The surface covered by the binder, on a PqqD family protein from Oscillospiraceae, ran from an acidic helical turn across loops and strands to a hydrophobic patch among the helices. The binder was an antibody Fv. All structures and changes in binding were computed, not measured in the lab.

Target: MKIKDGFLVKKIVDDYLVVPTGDNIVDFAVAVSLNESGAFLWEQLKSDRTKEDLVRALMAEYEAVDNATAEKDVVEFISLLKSHGFLSE

Starting design: VH: EVKLEESGGGLVQAGGSMKLSCVASGFTFSISHMNWVRQSPEKGLEWVAEIKRKKRNYATHYAESVKGRFSISRDDSRSTVYLQMNNLRAEDTGIYYCTRAGWEDFELRWYWGQGTSVTVSS VL: DIVLTQSPASLAVSPGQRATISCRPSESVSEFLSLGINWFQQKPGQPPKLLIYANILLASGVPARFTGSGSGTDFSLNIHPMEEDDIAMYFCQQSDPNSRTFGGGTKLEIK

Here is the predicted structure of the unmutated complex.
């Protein structure tokens, strides 16, 4: 799975803003923010990744996160991306 | 300067029909999605319907409260969006705004018309 | 659909003081990816105008005395210092691809 082209991620204070570009400026006429770990997962998804790839990446980056928590968080994040139409597949 | 001008509102009997129009200028209408939002003292602001641009096959979406009664359409050559309202109910009374949202210069912009008043008498 | 509960329904504030308006979604906004809360101002006889998007970002032309904050189920709009030009209805909103939900509104008046 991979995020669609045409988005920039801009840091704002404590969070990150998803800024649409090109065709997405009208197709994504909503303001979407990411926290630090959401921005990390978003960056991973600029390339094709599996759920398992994302779980491994999250646990490698955040040493206090166990596999059950990482899997739950990744599933939640993927679900949000799908429901808002961010995934290219 | 973006401008959205609604028209076609007025007084109508319950069970009747009415068609609203919104003429747009100051942006590229043909590549924009368009929306209707209504406002009443009892319910406040309610989203009503959306019609997507041509590249999205003019796909339409409706609030549950109006599905099967309202139909949104557009004419890109006239930069106009329409709302056909059928089988009107007292609860449909309100001010109807057409709106357009999109990103300009890395900022979310949300434009509203002045609105057209619809009164449904029982 | 998500319900947005605004409070108070009506608020009177003296010029120069702080006005605080609350918006509470019925479901917690995800910490990973959030549609964010928008705030609209509606002056008498006018359509709504976007003030704040993504919880905290000022729309162009909006004075810095307007600030947005919050997370999860608690969001607020602060106006400090309060000015007579700020008399209006204020609505919070959460955009959702399947629905667009607005709060019930808060009427702000001069005390």
């Amino acid at each position: 799975m991979k995020i669609k082209d045409g988005f920039l991620v801009k840091k704002i204070v404590d969070d990150y803003l998803v800024v649409p570009t090109g065709d997405n400026i009208v197709d994504f006429a909503v303001a979407v923010s990411l926290n630090e770990s959401g921005a990390f997962l978003w960056e991973q998804l600029k390339s094709d990744r599996t759920k398992e790839d994302l779980v491994r990446a999250l646990m490698a980056e955040y040493e206090a996160v166990d596999n059950a928590t990482a899997e739950k968080d990744v599933v939640e994040f993927i679900s949000l991306l799908k429901s808002h139409g961010f995934l290219s597949e | 300067e973006v401008k959205l001008e609604e028209s076609g509102g007025g007084l109508v009997q319950a069970g009747g029909s009415m068609k609203l129009s919104c003429v747009a200028s100051g942006f590229t209408f043909s590549i924009s999605h368009m929306n209707w939002v209504r406002q009443s003292p009892e319910k406040g602001l309610e989203w009503v319907a959306e019609i997507k641009r041509k590249k999205r096959n003019y796909a339409t979406h409706y609030a549950e409260s109006v599905k099967g009664r309202f139909s949104i359409s557009r004419d890109d050559s006239r930069s106009t969006v329409y709302l056909q309202m059928n089988n009107l109910r007292a609860e449909d009374t309100g001010i109807y705004y057409c709106t357009r949202a999109g990103w300009e210069d890395f900022e979310l912009r949300w434009y509203w018309g002045q609105g057209t008043s619809v009164t449904v008498s029982s | 659909d998500i319900v947005l509960t605004q409070s108070p329904a009506s608020l009177a504030v003296s010029p120069g003081q702080r006005a605080t308006i609350s918006c509470r979604p019925s479901e917690s906004v995800s910490e990973f990816l959030s549609l964010g809360i928008n705030w609209f101002q509606q002056k008498p006889g006018q359509p709504p105008k976007l003030l704040i998007y993504a919880n905290i970002l000022l729309a162009s032309g909006v004075p810095a005395r307007f600030t947005g904050s919050g997370s999860g189920t608690d969001f607020s709009l602060n106006i400090h210092p309060m000015e007579e030009d700020d008399i209006a209805m204020y609505f919070c909103q959460q955009s959702d691809p399947n629905s667009r939900t607005f709060g019930g509104g808060t009427k702000l008046e001069i005390k």

Numbering is sequential along each chain. HC and LC mark the binder's heavy and light chains, and residues without a prefix belong to the target. Each round was built on the reference, the best design so far.

Round 1 made LC S34I in CDR-L1, where the serine shared a backbone hydrogen bond with strand residue S33. The substitution was predicted to leave complex formation essentially unaffected and was not kept. Isoleucine preserved the bond and added packing on S33, while the hydrogen bond from LC S30 to E76 disappeared. A main-chain interaction can probably accommodate quite different side chains.

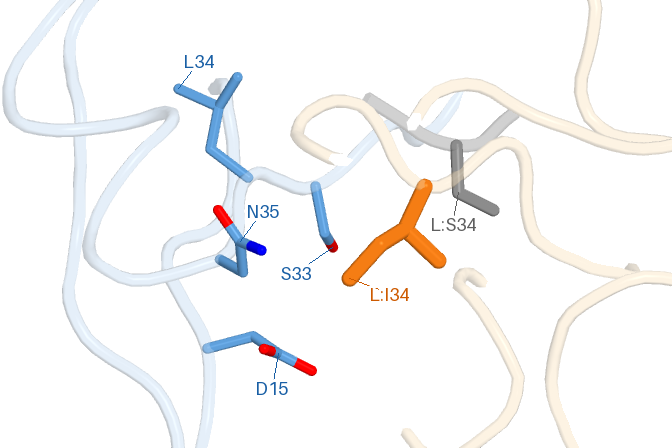
LC S34I beside target S33, L34 and N35, with the old side chain gray, the new one orange and target residues blue. Throughout, dashed lines are the polar contacts of just the one model drawn; the description keeps to bonds found in a majority of the models.

Round 2 combined HC R53Y + LC L33I + LC L35F + LC Y53L. HC R53 had formed salt bridges with D23 and D27, and LC L33 had lain against V32, L34, F77, L80, L81 and F86. LC L35 had touched V30 and H84, and framework residue LC Y53 had touched A31. The prediction was a probably worse binder, and it was dropped. Tyrosine lost both salt bridges, and isoleucine no longer reached L81 or F86. The new phenylalanine added V32, and the new leucine kept A31. Lost charge pairing and thinner hydrophobic packing were both plausible causes.

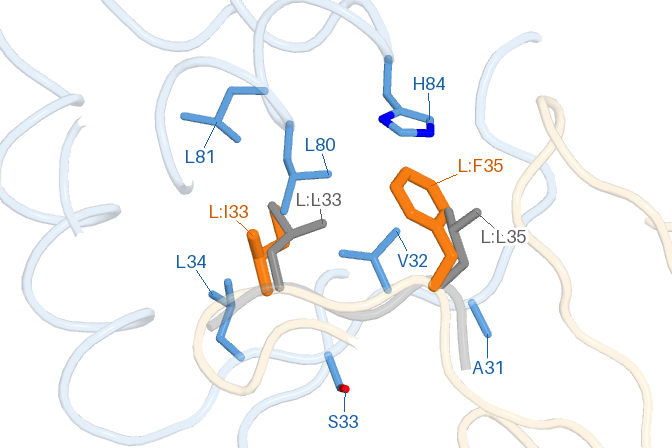
LC L33I + LC L35F with target V32, L34, L80, L81 and H84.

Round 3 tried HC K55W + HC A101P + LC L33T + LC S34N. The lysine had paired with D23, the alanine had grazed A29, the leucine had occupied the hydrophobic patch, and the serine had bonded to S33. The variant was expected to bind far less tightly than the reference and was discarded. It gave no reliable bound structure. Removing a charge partner and placing a small polar residue against the patch may both have hurt.

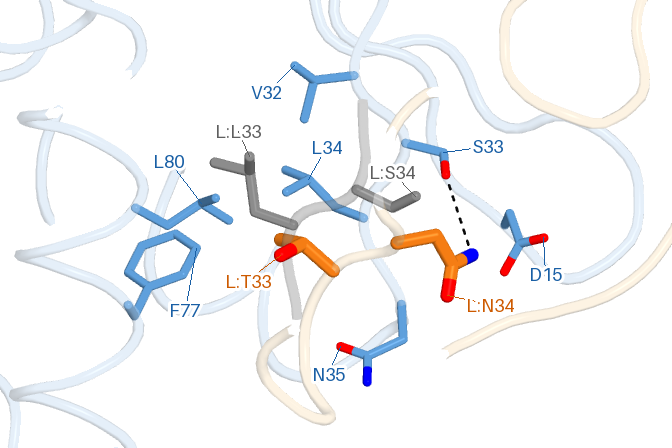
LC L33T + LC S34N with target S33, L34, F77 and L80.

Round 4 introduced HC H33N + HC F106V + LC F32S + LC L57W. HC H33 had hydrogen-bonded to D27, HC F106 had rested on V19, and LC L57 on I12 and L17. LC F32 had bonded to the N35 backbone and touched D73, E76 and F77. In the model the set disfavored complex formation, so it was left behind. Asparagine switched to the V26 backbone, valine kept V19, and tryptophan added D15 and Y16. Serine retained N35 and F77 but lost D73 and E76. Reduced packing there, or the lost bond to D27, may have outweighed the additions.

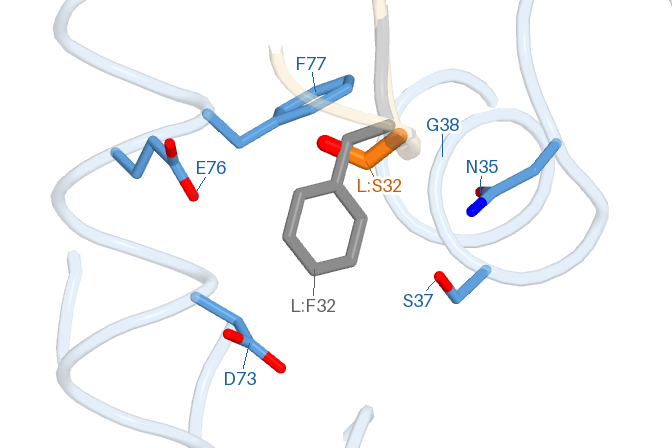
LC F32S with target N35, D73, E76 and F77.

Round 5 made HC F106V + HC L108M + LC A54S + LC S95R. The old residues had touched V19, A29, L17 and A31 (faintly), and V30, respectively. This was computed to be a probably much worse binder and was not kept. No dependable complex emerged. Arginine may have been too large or too charged beside V30, but its effect was not isolated.

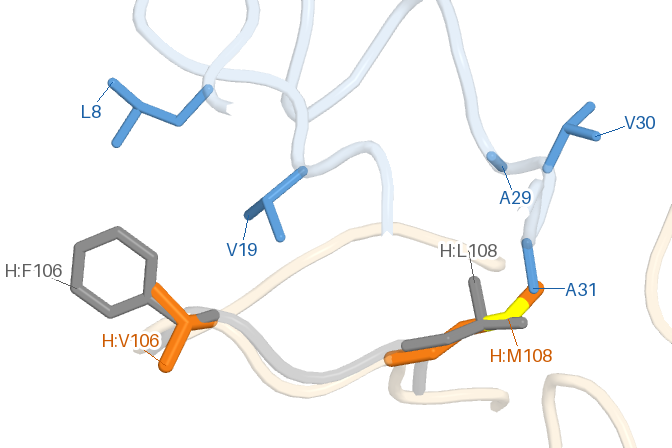
HC L108M + HC F106V with target L8, V19, A29 and V30.

Round 6 combined HC I31L + HC H33R + HC G102W + HC W103A. The isoleucine had brushed V26, the histidine had bonded to D27, and the glycine had skimmed I25 and A29. HC W103, in CDR-H3, had packed against L17, V19, P20, I25, V30 and A31 and hydrogen-bonded to the backbones of I25, F28 and V30. Binding was expected to be far weaker than the reference's, and the variant was dropped. Its placement on the target was uncertain. Loss of the broad indole ring was the leading suspect, since alanine offers neither its surface nor its hydrogen-bond donor.

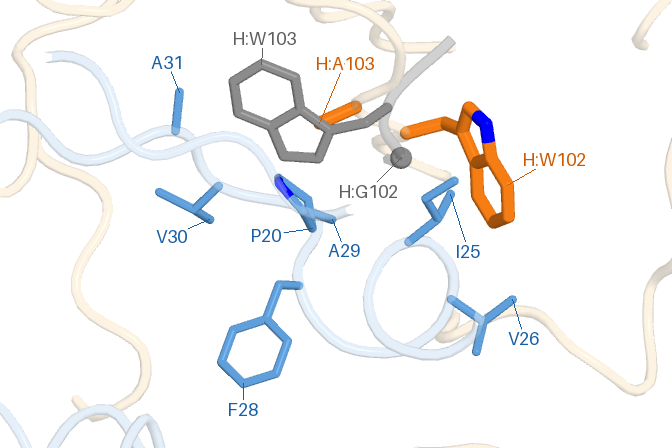
HC W103A + HC G102W with target P20, I25, F28, V30 and A31.

Round 7 tested HC A101W, at a CDR-H3 position that had only grazed A29. Predicted complex formation was about unchanged, and the reference stayed. Tryptophan packed on A29 and bonded to its backbone, but HC L108 lost A29 and HC W103 lost its bond to F28. The new contacts seemed to replace existing ones.

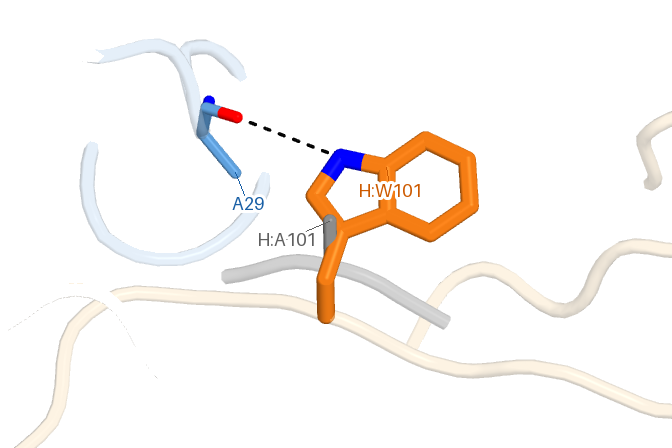
HC A101W beside target A29.

Round 8 tried HC R53D + HC W103M + HC L108V + LC F32V. The arginine had paired with D23 and D27, the tryptophan had spanned the site around V19 and I25, the leucine had touched A29, and the phenylalanine had lain against D73, E76 and F77. The model indicated a much worse binder, with no trustworthy bound arrangement, and it was discarded. An aspartate facing two target aspartates would probably be repelled, and all three hydrophobic replacements were smaller than the originals.

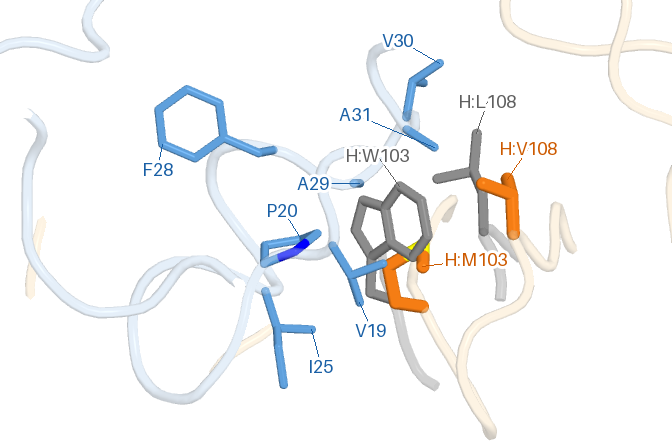
HC W103M + HC L108V with target V19, P20, I25 and A29.

Round 9 made HC G102D, where glycine had only skimmed I25 and A29. The variant was expected to bind about as well as the reference and was not adopted. Aspartate remained just as marginal, suggesting that its charge sat outside the packed interface.

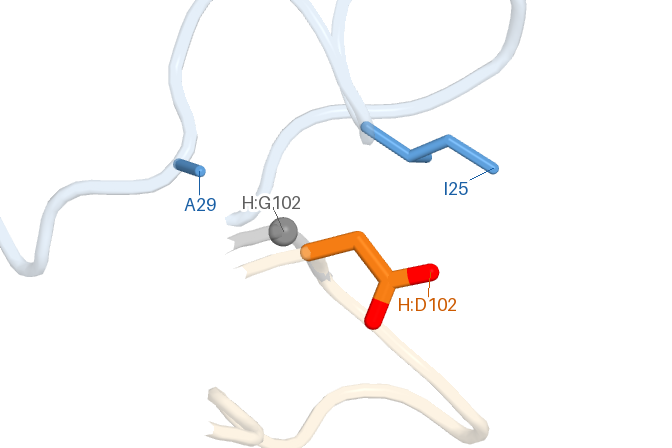
HC G102D near target I25 and A29.

Round 10 returned to the alanine that grazed A29, with HC A101I. The computed effect on complex formation was neutral, and alanine stayed. Isoleucine packed on A29 with no changes elsewhere. As with tryptophan, covering this small residue apparently added little.

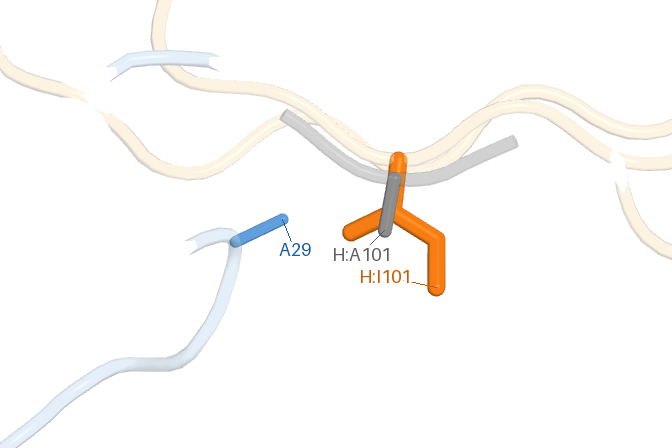
HC A101I beside target A29.

Round 11 tested LC F32M, replacing the ring that touched D73, E76 and F77 while its backbone bonded to N35. The prediction was a probably better binder, and it became the reference. Methionine kept the bond and the contacts with D73 and F77, and traded E76 for packing on N35. Elsewhere, LC P97 gained V30 and LC L33 lost F86. A long, flexible side chain may have fitted between the helices better than a rigid ring, with reach that serine and valine lack.

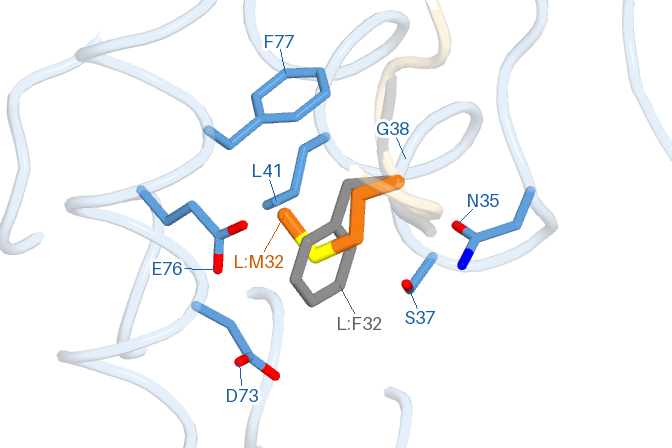
LC F32M with target N35, S37, G38, L41, D73 and F77.

Round 12 combined HC F106Y + LC L33F + LC S34Q + LC D96T. HC F106 had touched V19, and LC L33 had touched V32, L34, F77, L80 and L81. LC S34 had bonded to S33, and LC D96 had brushed V30 and H84. The variant was expected to bind more tightly than the reference, and all four substitutions were carried forward. Tyrosine added L8, phenylalanine added H84 and F86, glutamine kept the backbone bond, and threonine only brushed V30. LC P97 gained H84, while HC W103 lost V30. Fuller aromatic coverage of hydrophobic surface was a plausible reason, though no single substitution could be credited.

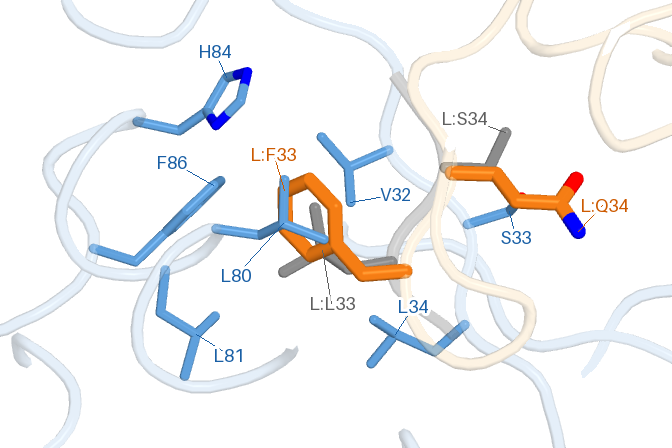
LC L33F + LC S34Q with target S33, L34, L80, H84 and F86.

Round 13 made LC S30N, where serine lay against E76. It was predicted to leave complex formation about the same and was not kept. Asparagine hydrogen-bonded to E76 and touched L80. Such a bond may gain little if both partners could otherwise bond to water.

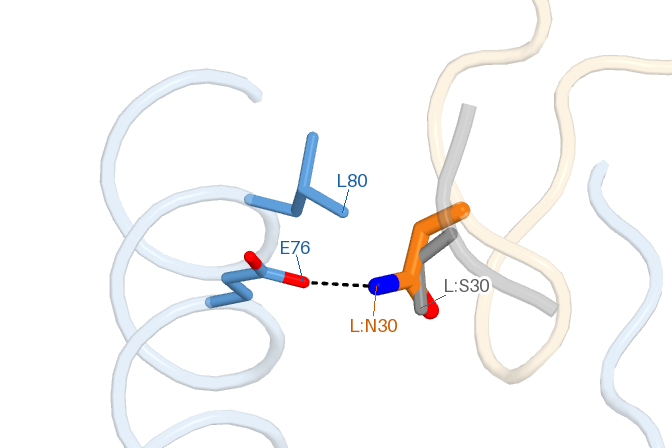
LC S30N with target E76 and L80.

Round 14 tested LC S95W in CDR-L3, where serine now made only faint contact with A29 and V30. This was modelled as a probably worse binder, and serine stayed. Tryptophan touched those residues no more firmly, and the small shifts elsewhere did not clearly explain the result. Together with the earlier arginine variant, it suggested little room for bulk.

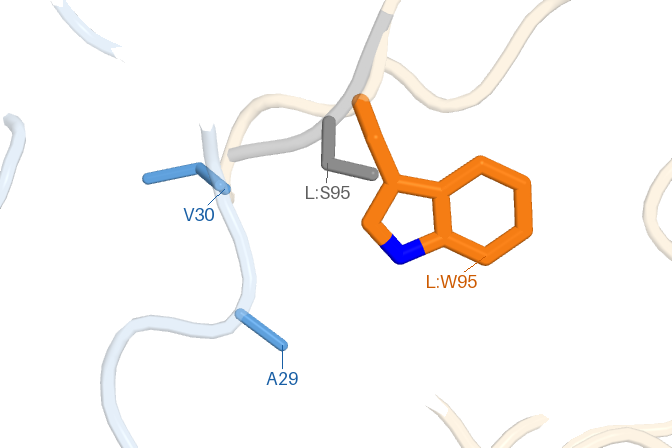
LC S95W near target A29 and V30.

Round 15 made LC V29Q, at a CDR-L1 position with no consistent target contact. The variant was expected to bind more tightly than the reference and replaced it. Glutamine packed on L80. Its extra length probably let it reach the rim of the hydrophobic patch while its amide stayed in water.

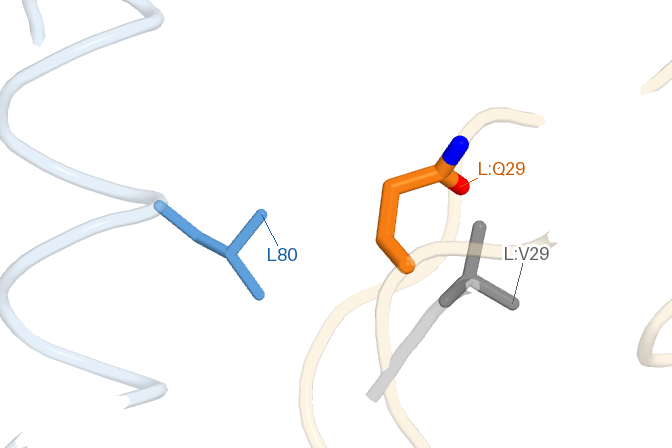
LC V29Q beside target L80.

Round 16 combined HC W103Q + HC L108I + LC Q29R + LC L57Y. HC W103 had packed on L17, V19, P20 and I25 and bonded to the I25 and F28 backbones. The other three had touched A29, L80 and I12, respectively. The set was predicted to strongly disfavor complex formation and was dropped. Those three positions kept their contacts and tyrosine added L17, but the new glutamine retained only P20. HC Y106 also lost L8, and LC G36 lost a backbone bond to A31. Removal of the tryptophan was the likeliest cause, in line with rounds 6 and 8.

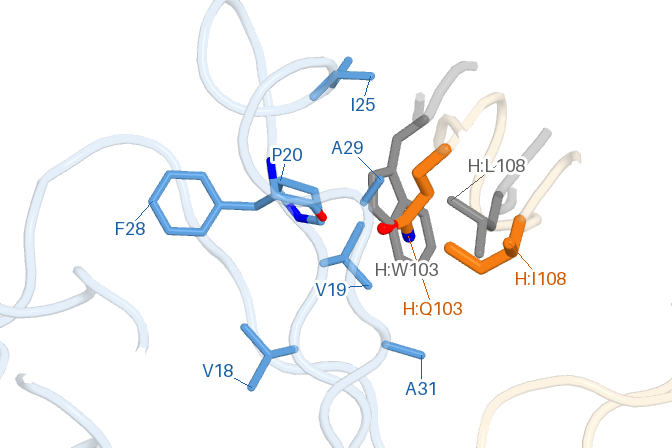
HC W103Q + HC L108I with target V19, P20, I25, F28 and A29.

The best design came from round 15 and carried HC F106Y + LC V29Q + LC F32M + LC L33F + LC S34Q + LC D96T. It was predicted to bind far better than the start, through a confidently modelled interface.

Final design: VH: EVKLEESGGGLVQAGGSMKLSCVASGFTFSISHMNWVRQSPEKGLEWVAEIKRKKRNYATHYAESVKGRFSISRDDSRSTVYLQMNNLRAEDTGIYYCTRAGWEDYELRWYWGQGTSVTVSS VL: DIVLTQSPASLAVSPGQRATISCRPSESQSEMFQLGINWFQQKPGQPPKLLIYANILLASGVPARFTGSGSGTDFSLNIHPMEEDDIAMYFCQQSTPNSRTFGGGTKLEIK

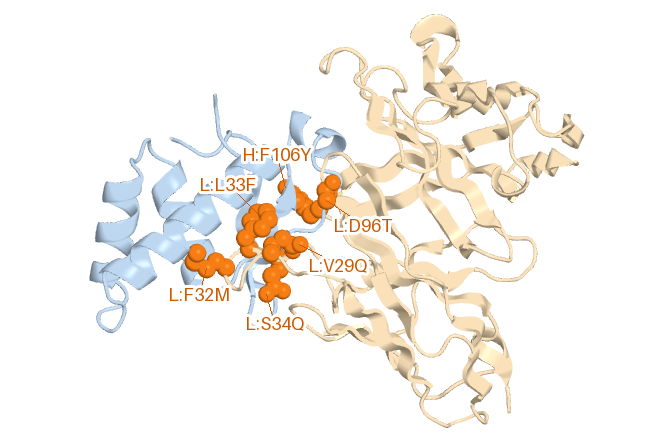
The whole final complex, with the target pale blue, the binder pale orange and side chains that differ from the start as orange spheres.

The predictions favored two hydrophobic anchors. One was HC W103 against L17, V19, P20 and I25, with a neighboring aromatic, HC Y106, over L8 and V19. The other was CDR-L1, with flexible LC M32 reaching G38, L41 and F77, aromatic LC F33 covering V32, L34, F77, L80, L81, H84 and F86, and LC Q29 extending to L80. Backbone hydrogen bonds held this loop along A31, S33 and N35. At the acidic turn, the favored designs kept HC R53, HC K55 and HC R56 paired with D23 and D27, and HC H33 bonded to D27.

The predictions argued against tryptophan at LC 95. They also disfavored replacing HC W103, shortening the side chains at LC 32 or LC 33, and removing positive charge near the aspartates, although those changes were only tested in combinations. The single substitutions at HC 101, HC 102, LC 30 and LC 34 brought no predicted gain, even where they added contacts.